# Design review: a minibinder for a Flavobacteriaceae cupin

The target is a cupin type-2 domain-containing protein from Flavobacteriaceae, possibly one domain of it: MYQINDTIKNQAFNKLQVSKLNDGPAETLLISLEKDATFPEHTAPRDAQIIVLEGEINFHINSEVYPIKTHQDFKFPKDIPHWVKAMENSKFLIIR

The starting design is a helical minibinder of 64 residues: RSLAESFLELARRAAEEGDREELRRLFDEVYDLAQDGGFKDYLSDEDRRIFREAFQVAIDYLTR

Backbone model:
């Protein structure tokens, strides 16, 4: 059965919130990150793409910082430690 | 056994059992210790490493 999904619209800004939107050939994750909250350092199991739907984040990898804003995207490799800080309430997708 | 070691053991067990609600609870508790890319400076170096591992276990499961 086909359904419209409201998860992106309804996921709250409360510290770090994570959900999975799609578990097909590629995974799609939805991250909500409250202003000034962080997504602590971790690694991804596959090469990944971030797409920022709303807000602005600072993406930290290899001691470099990449500010990614609404409607920008950014790609990063698997197995490399990275972390994120939200400069304002932010929602972004991770596709991998 | 430190608090950090207890969290890691609980996170690993919850992930093994597929207990998503318990992993979410543990995730929320360890998250309050997050600071920048890691964990609070008042924690020992060993505890920070263990909490980072616990976080990796939780986030790996919660994002499957």
């Amino acid at each position: 059965m086909y359904q419209i999904n409201d998860t992106i619209k309804n996921q709250a800004f409360n510290k770090l919130q994570v959900s999975k939107l799609n578990d097909g050939p590629a995974e799609t994750l939805l991250i909500s990150l409250e202003k000034d909250a962080t997504f602590p350092e971790h690694t991804a199991p596959r090469d990944a793409q971030i797409i920022v739907l709303e807000g602005e984040i600072n993406f930290h990898i290899n001691s470099e910082v990449y500010p990614i804003k609404t409607h920008q995207d950014f790609k990063f490799p698997k197995d490399i430690p990275h972390w994120v800080k939200a400069m304002e309430n932010s929602k972004f997708l991770i596709i991998r | 056994r430190s608090l950090a070691e207890s969290f890691l053991e609980l996170a690993r067990r919850a992930a093994e059992e597929g207990d998503r609600e318990e992993l979410r609870r543990l995730f929320d508790e360890v998250y309050d210790l997050a600071q920048d890319g890691g964990f609070k400076d008042y924690l020992s170096d060993e505890d920070r490493r263990i909490f980072r591992e616990a976080f990796q276990v939780a986030i790996d499961y919660l994002t499957r």

The site combines target strand residues, including L16, V18, L29, T38, F39 and W83, with the loop running through P40, E41, H42 and T43. Besides E41, its charged residues include K15, K20 and R96. The binder approaches mainly with helices 2 and 4. Nothing here is measured in an experiment: all structures and binding outcomes are computed. Each variant is made from the incumbent, the best design so far, and compared with it.

## 1. Q35N and Q56T

For Q35N with Q56T, the prediction is much weaker binding than the incumbent's. In the starting design, Q35 on helix 2 has no lasting target contact, while Q56 on helix 4 rests against target H42 and hydrogen-bonds to the T43 backbone. Shorter threonine may not reach as well, but the variant cannot be placed reliably, and neither swap can be singled out here.

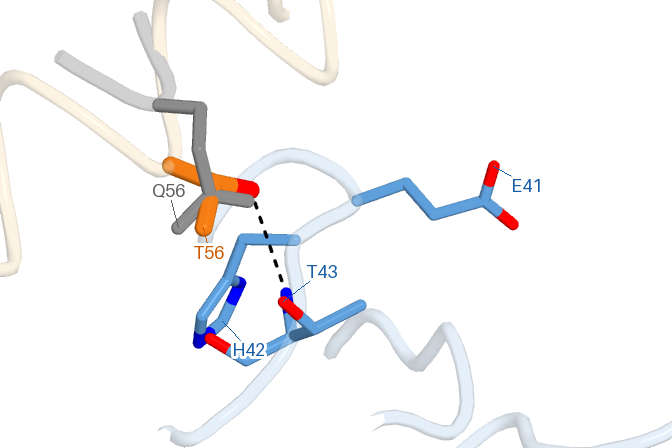
Q56T is shown near target E41, H42 and T43, with the old side chain gray, the new one orange and target residues blue. Here and below, any dashes link polar atoms that lie close in one sampled model; the text follows the consensus of the predictions, so the two can differ.

## 2. F39N and F55A

F39N with F55A probably impairs binding severely, according to the model. Binder F39, on helix 3, only grazes target P40, whereas F55 on helix 4 lies against target L16, F39, P40 and H42. With both rings gone, no dependable bound arrangement emerges. Lost hydrophobic packing is a plausible cause, though the swaps are not separated.

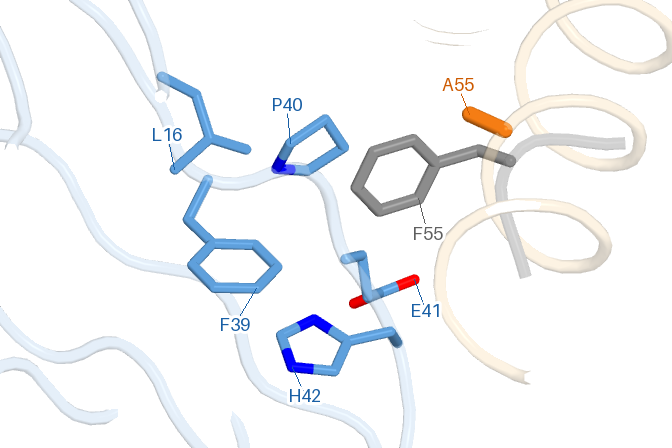
F55A is shown with target L16, F39, P40 and H42.

## 3. Y31F

With Y31F, the binder is expected to bind less tightly. Y31 on helix 2 contacts target K15, L16, T38 and P40 and hydrogen-bonds to the T38 backbone. Phenylalanine, lacking the hydroxyl, gives up T38 and touches target A37.

The neighbors shift too. Binder D36 leaves target T38 and W83, and binder G37 loses its backbone bond to E41. Binder A34 now meets P40 and Q35 bonds to the T38 backbone, apparently without making up the loss.

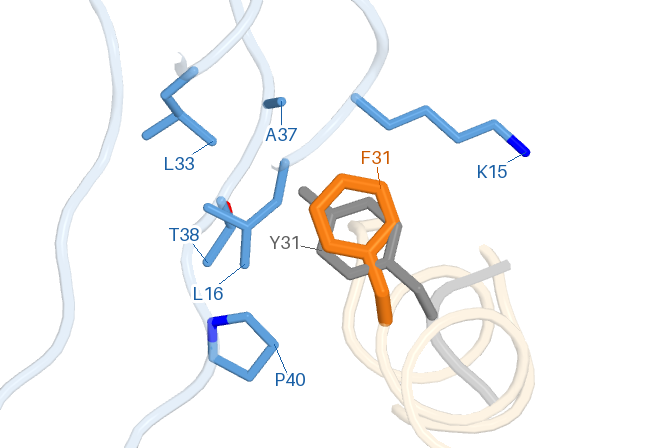
Y31F is shown with target K15, L16, A37, T38 and P40.

## 4. D36L, R52K and F55V

For the D36L, R52K and F55V variant, predicted binding strength shrinks sharply. Binder loop residue D36 touches target W83 and bonds to T38 through its backbone; leucine does neither. On helix 4, K52 preserves arginine's salt bridge to target E41, but V55 keeps only P40 of the ring's partners. Both the detached loop and the smaller hydrophobic side chain could contribute.

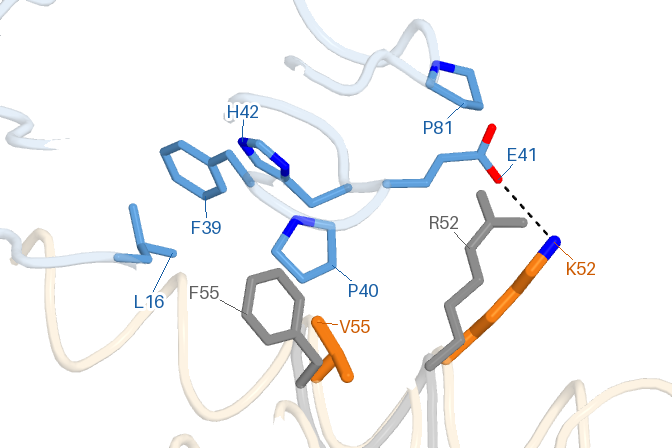
F55V and R52K are shown with target L16, F39, P40, E41 and H42.

## 5. A34E and R64I

A34E with R64I seems to diminish modelled affinity greatly. A34 on helix 2 skims target T38 and P40, and terminal R64 bonds to target K20 through its backbone. Glutamate may be too large or too charged beside P40, but the model finds no trustworthy complex from which to judge either swap.

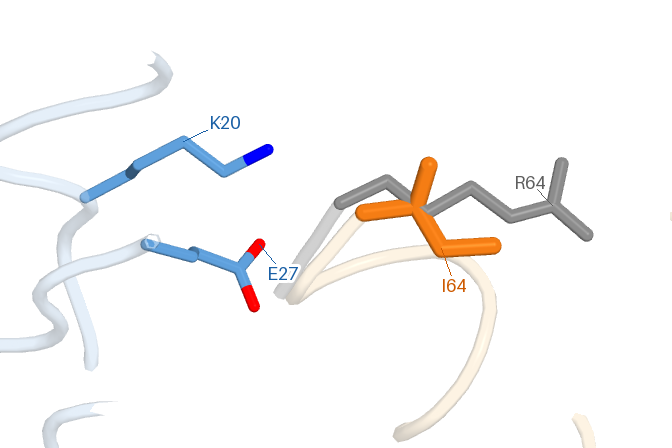
R64I is shown with target K20 and E27.

## 6. F39L

The computed call on F39L is binding far below the incumbent's. Binder F39 only brushes target P40, and leucine makes no sustained contact, so direct contacts hardly explain the drop. Binder D36 and G37 lose their holds on target T38, W83 and E41, although Q35 gains a bond to T38. The ring may support the shape of this stretch of the binder.

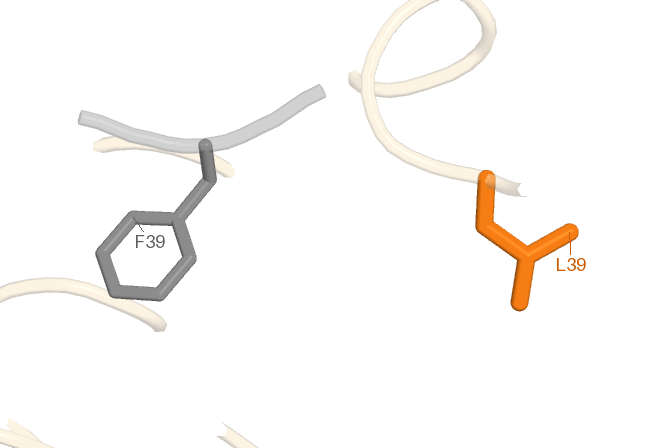
F39L is shown with the old binder laid onto the new pose and no target residue close enough to draw.

## 7. G37R, F39L and D60K

G37R, F39L and D60K together probably impair binding badly, by prediction. G37 on helix 3 bonds backbone to backbone with target E41, while binder F39 and D60 lightly touch P40 and T43, respectively. The variant's placement is uncertain. Since F39L is costly alone, this says little about the two new positive charges.

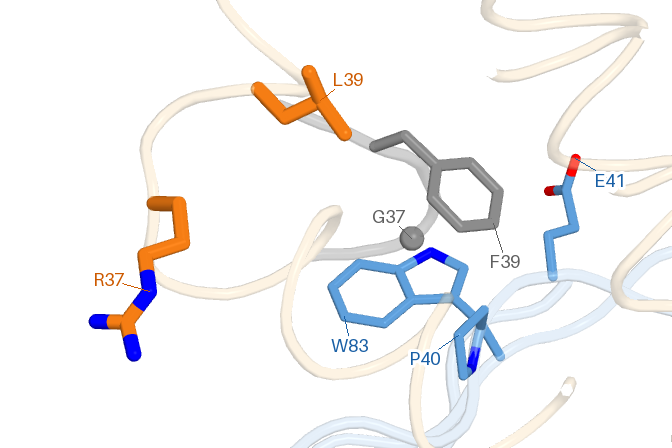
G37R and F39L are shown near target P40, E41 and W83, with the variant laid onto the earlier pose.

## 8. Y31R and G37A

With Y31R and G37A, the binder is expected to bind far less tightly. R31 stays against target K15 and L16 and bonds to the L16 backbone, but abandons T38 and P40. Binder A37 lacks glycine's bond to target E41, and binder D36 also lets go. New contacts from binder D32, A34 and Q35 apparently cannot compensate. The lost ring, glycine's lost backbone freedom, or both may matter.

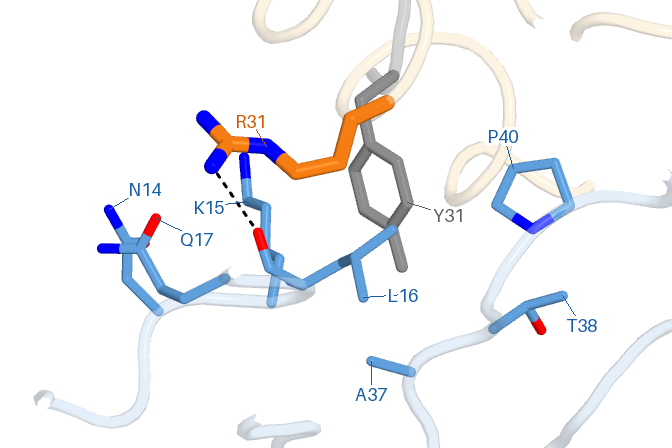
Y31R is shown with target K15, L16, T38 and P40.

## 9. Q35N

For the Q35N variant, predicted binding strength persists at about the same level. Neither amide engages the target steadily, so shortening the side chain plausibly costs little. Binder D36 gains a salt bridge to target K85 without evident benefit, and the starting design remains the incumbent.

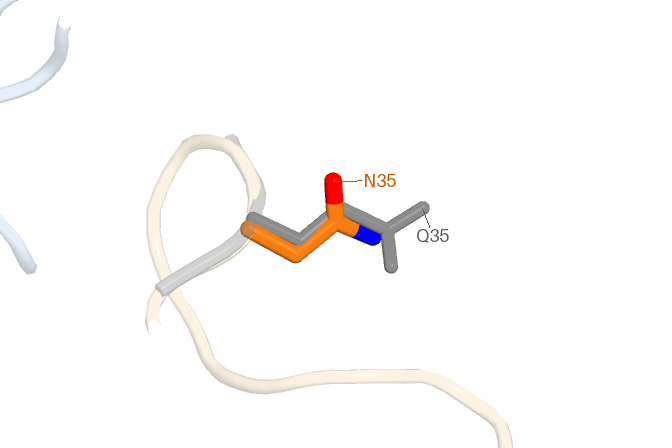
Q35N is shown with no target residue close enough to draw.

## 10. Q56T

Q56T seems to diminish computed affinity steeply. Where glutamine lies against target H42 and bonds to the T43 backbone, threonine scarcely reaches either. Binder F55 also loses target L16, and D36 loses T38 and W83, despite new contacts from A34 and R52. Reach appears to matter in this setting, and this swap could account for the result of variant 1.

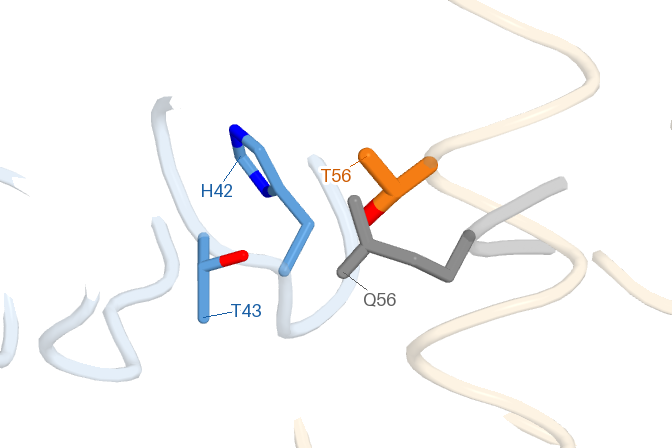
Q56T is shown with target H42 and T43.

## 11. G37V and F39M

For G37V with F39M, predicted binding is greatly weakened relative to the incumbent. Neither new helix 3 residue holds the target, so the bond to E41 and the light touch on P40 disappear, along with binder D36's contacts. Branched valine may resist a backbone shape that glycine allows, but removing the ring at 39 is an equally plausible cause.

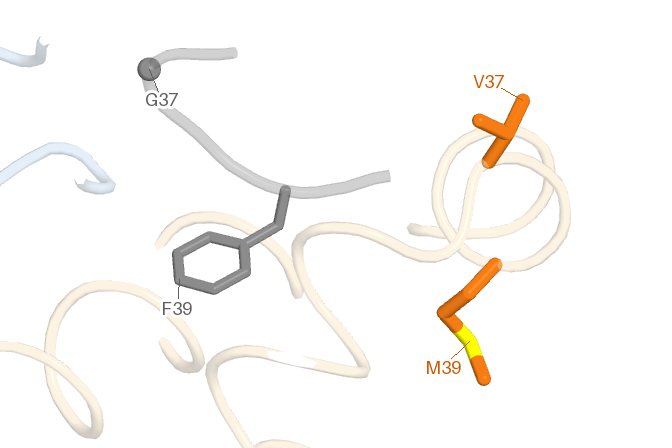
G37V and F39M are shown with the old binder laid onto the new pose and no target residue in drawing range.

## 12. D36I

D36I probably impairs binding heavily in the model. Isoleucine loses the contacts with target T38 and W83, while binder G37 parts from E41 and F55 from L16. Although the bond to T38 comes from the binder's backbone, a branched hydrophobic side chain may reshape the loop that presents it.

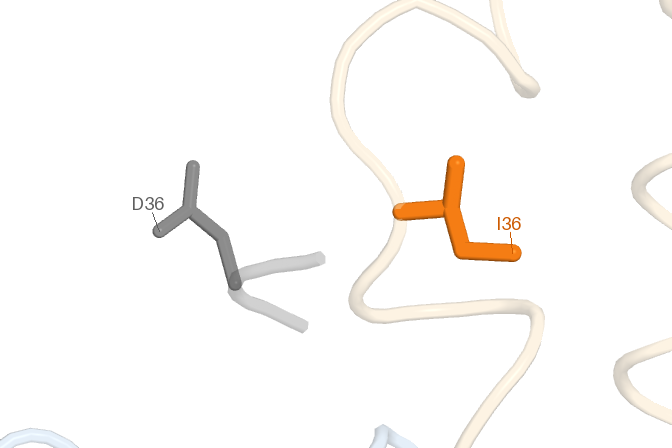
D36I is shown with the old binder laid onto the new pose and no target residue near enough to draw.

## 13. Y31E and F55N

With Y31E and F55N, the binder is expected to bind much less tightly. Both original rings cover target L16 and P40, and their replacements yield no convincing complex. Smaller polar side chains presumably suit this nonpolar surface poorly, though each swap's share is unknown.

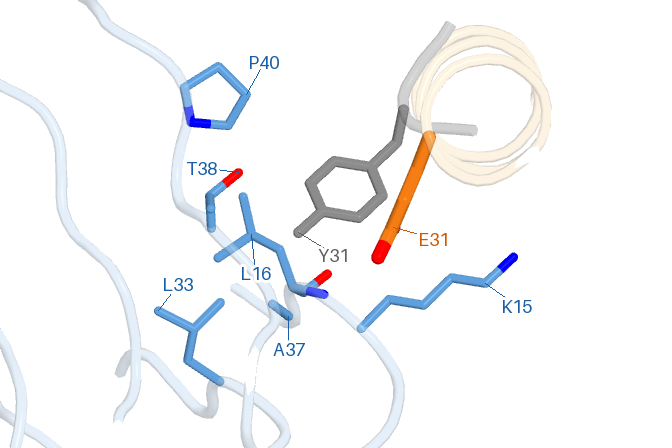
Y31E is shown near target K15, L16, T38 and P40, with the variant laid onto the earlier pose.

## 14. Y31F, Q56T and I59F

For the Y31F, Q56T and I59F variant, predicted binding strength grows, making it the new incumbent. On helix 4, I59 touches only target F39, whereas F59 spans V18, L29, F39 and H42. T56 now keeps the bond to the T43 backbone. F31 repeats the rearrangement of variant 3, with binder A34 and Q35 engaging P40 and T38 as D36 and G37 release.

The larger ring at 59 may fill a hydrophobic patch and seat the helix so that threonine reaches. However, I59F is not tested alone, so the gain belongs to the combination, which includes two individually unfavorable swaps.

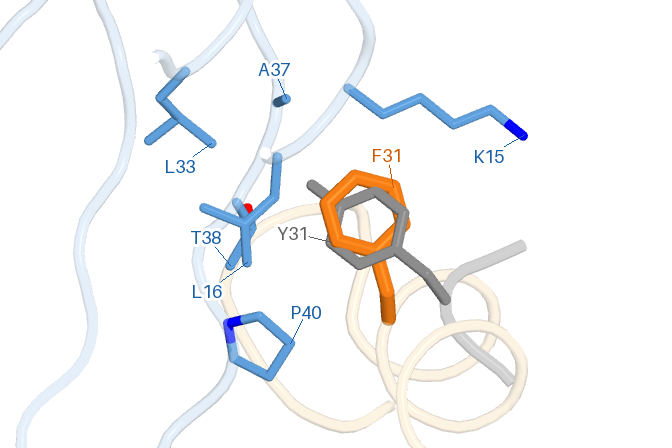
Y31F is shown with target K15, L16, A37, T38 and P40.

## 15. R52A

R52A seems to enhance predicted affinity and is carried forward. In the incumbent, R52 lies against target E41, H42 and P81 and forms a salt bridge with E41. Alanine merely touches E41, and binder F59 loses H42. These contacts do not explain the gain; perhaps immobilizing and desolvating arginine costs more than its bridge returns.

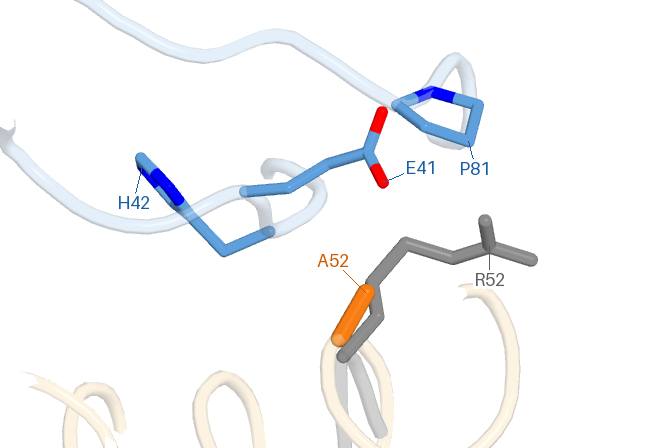
R52A is shown with target E41, H42 and P81.

## 16. F55K

The computed call on F55K is much weaker binding than the incumbent's, so the swap is dropped. F55 nestles against target F39, P40 and H42, while the lysine variant has no reliable docking position. A flexible, charged side chain is likely a poor substitute on this largely nonpolar surface.

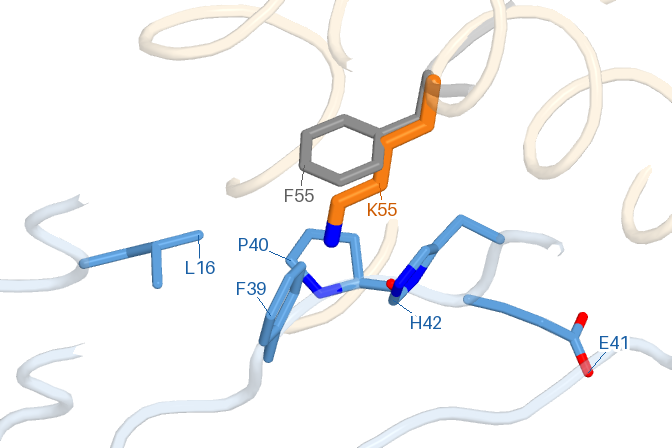
F55K is shown near target L16, F39, P40 and H42, with the variant laid onto the earlier pose.

## 17. V30I and Q35N

V30I with Q35N probably improves binding, according to the model, and both swaps are kept. On helix 2, I30 only grazes target P40, as valine does, and N35 retains glutamine's contact and hydrogen bond with T38. Elsewhere, binder F31 meets target A37, D32 forms a salt bridge with K15, and F59 regains H42. This suggests a subtle reseating that cannot be assigned to either swap.

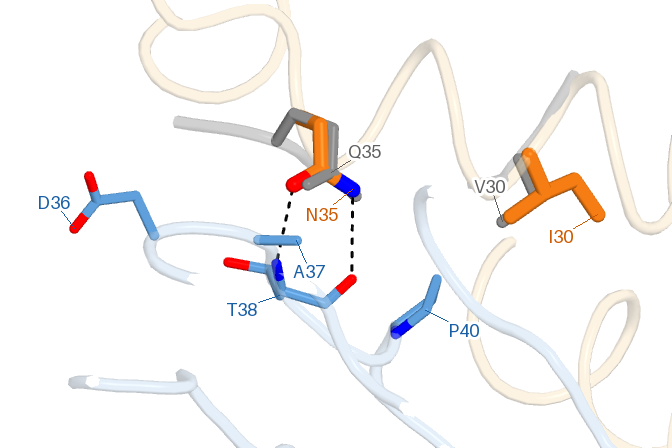
Q35N and V30I are shown with target D36, A37, T38 and P40.

## The resulting design and what the target wants

Variant 17 is the overall best, carrying V30I, Y31F, Q35N, R52A, Q56T and I59F. It is predicted to bind far better than the start, with a confidently modelled interface.

Final sequence: RSLAESFLELARRAAEEGDREELRRLFDEIFDLANDGGFKDYLSDEDRRIFAEAFTVAFDYLTR

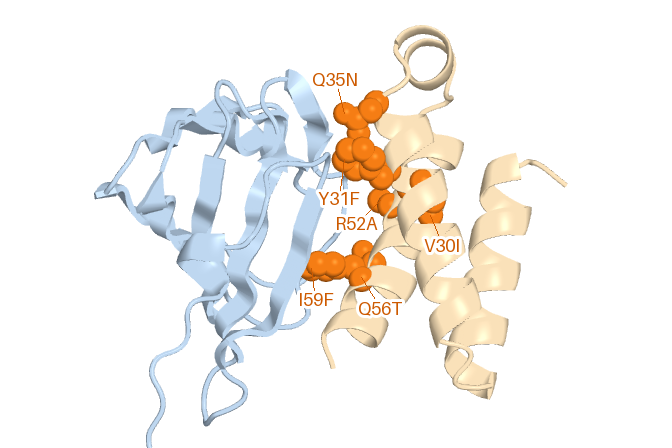
The whole final complex is shown with the target pale blue, the binder pale orange and side chains that differ from the start as orange spheres.

The predictions favor an interface built on aromatic side chains. Binder F27 and F31 cover target L16, with F31 extending to K15, A37 and P40. Binder F55 covers target F39, P40 and H42, and F59 reaches across to V18 and L29.

Around these rings, they favor short polar residues that bond to the target backbone: binder N35 to T38 and T56 to T43. The latter is supported only alongside F31 and F59. Alanine is preferred to arginine at binder position 52, and small A34 fits against target P40. Binder D32, R48 and D60 form salt bridges with target K15, E41 and R96, respectively, though their individual value is untested.

The predictions disfavor replacing binder F39, despite its scant target contact, and putting a branched hydrophobic residue at 36, at least in the starting design. Variants with small or polar residues at 55, a charge at 31 or 34, or a replacement for G37 also fare poorly, although among these only F55K is tested alone.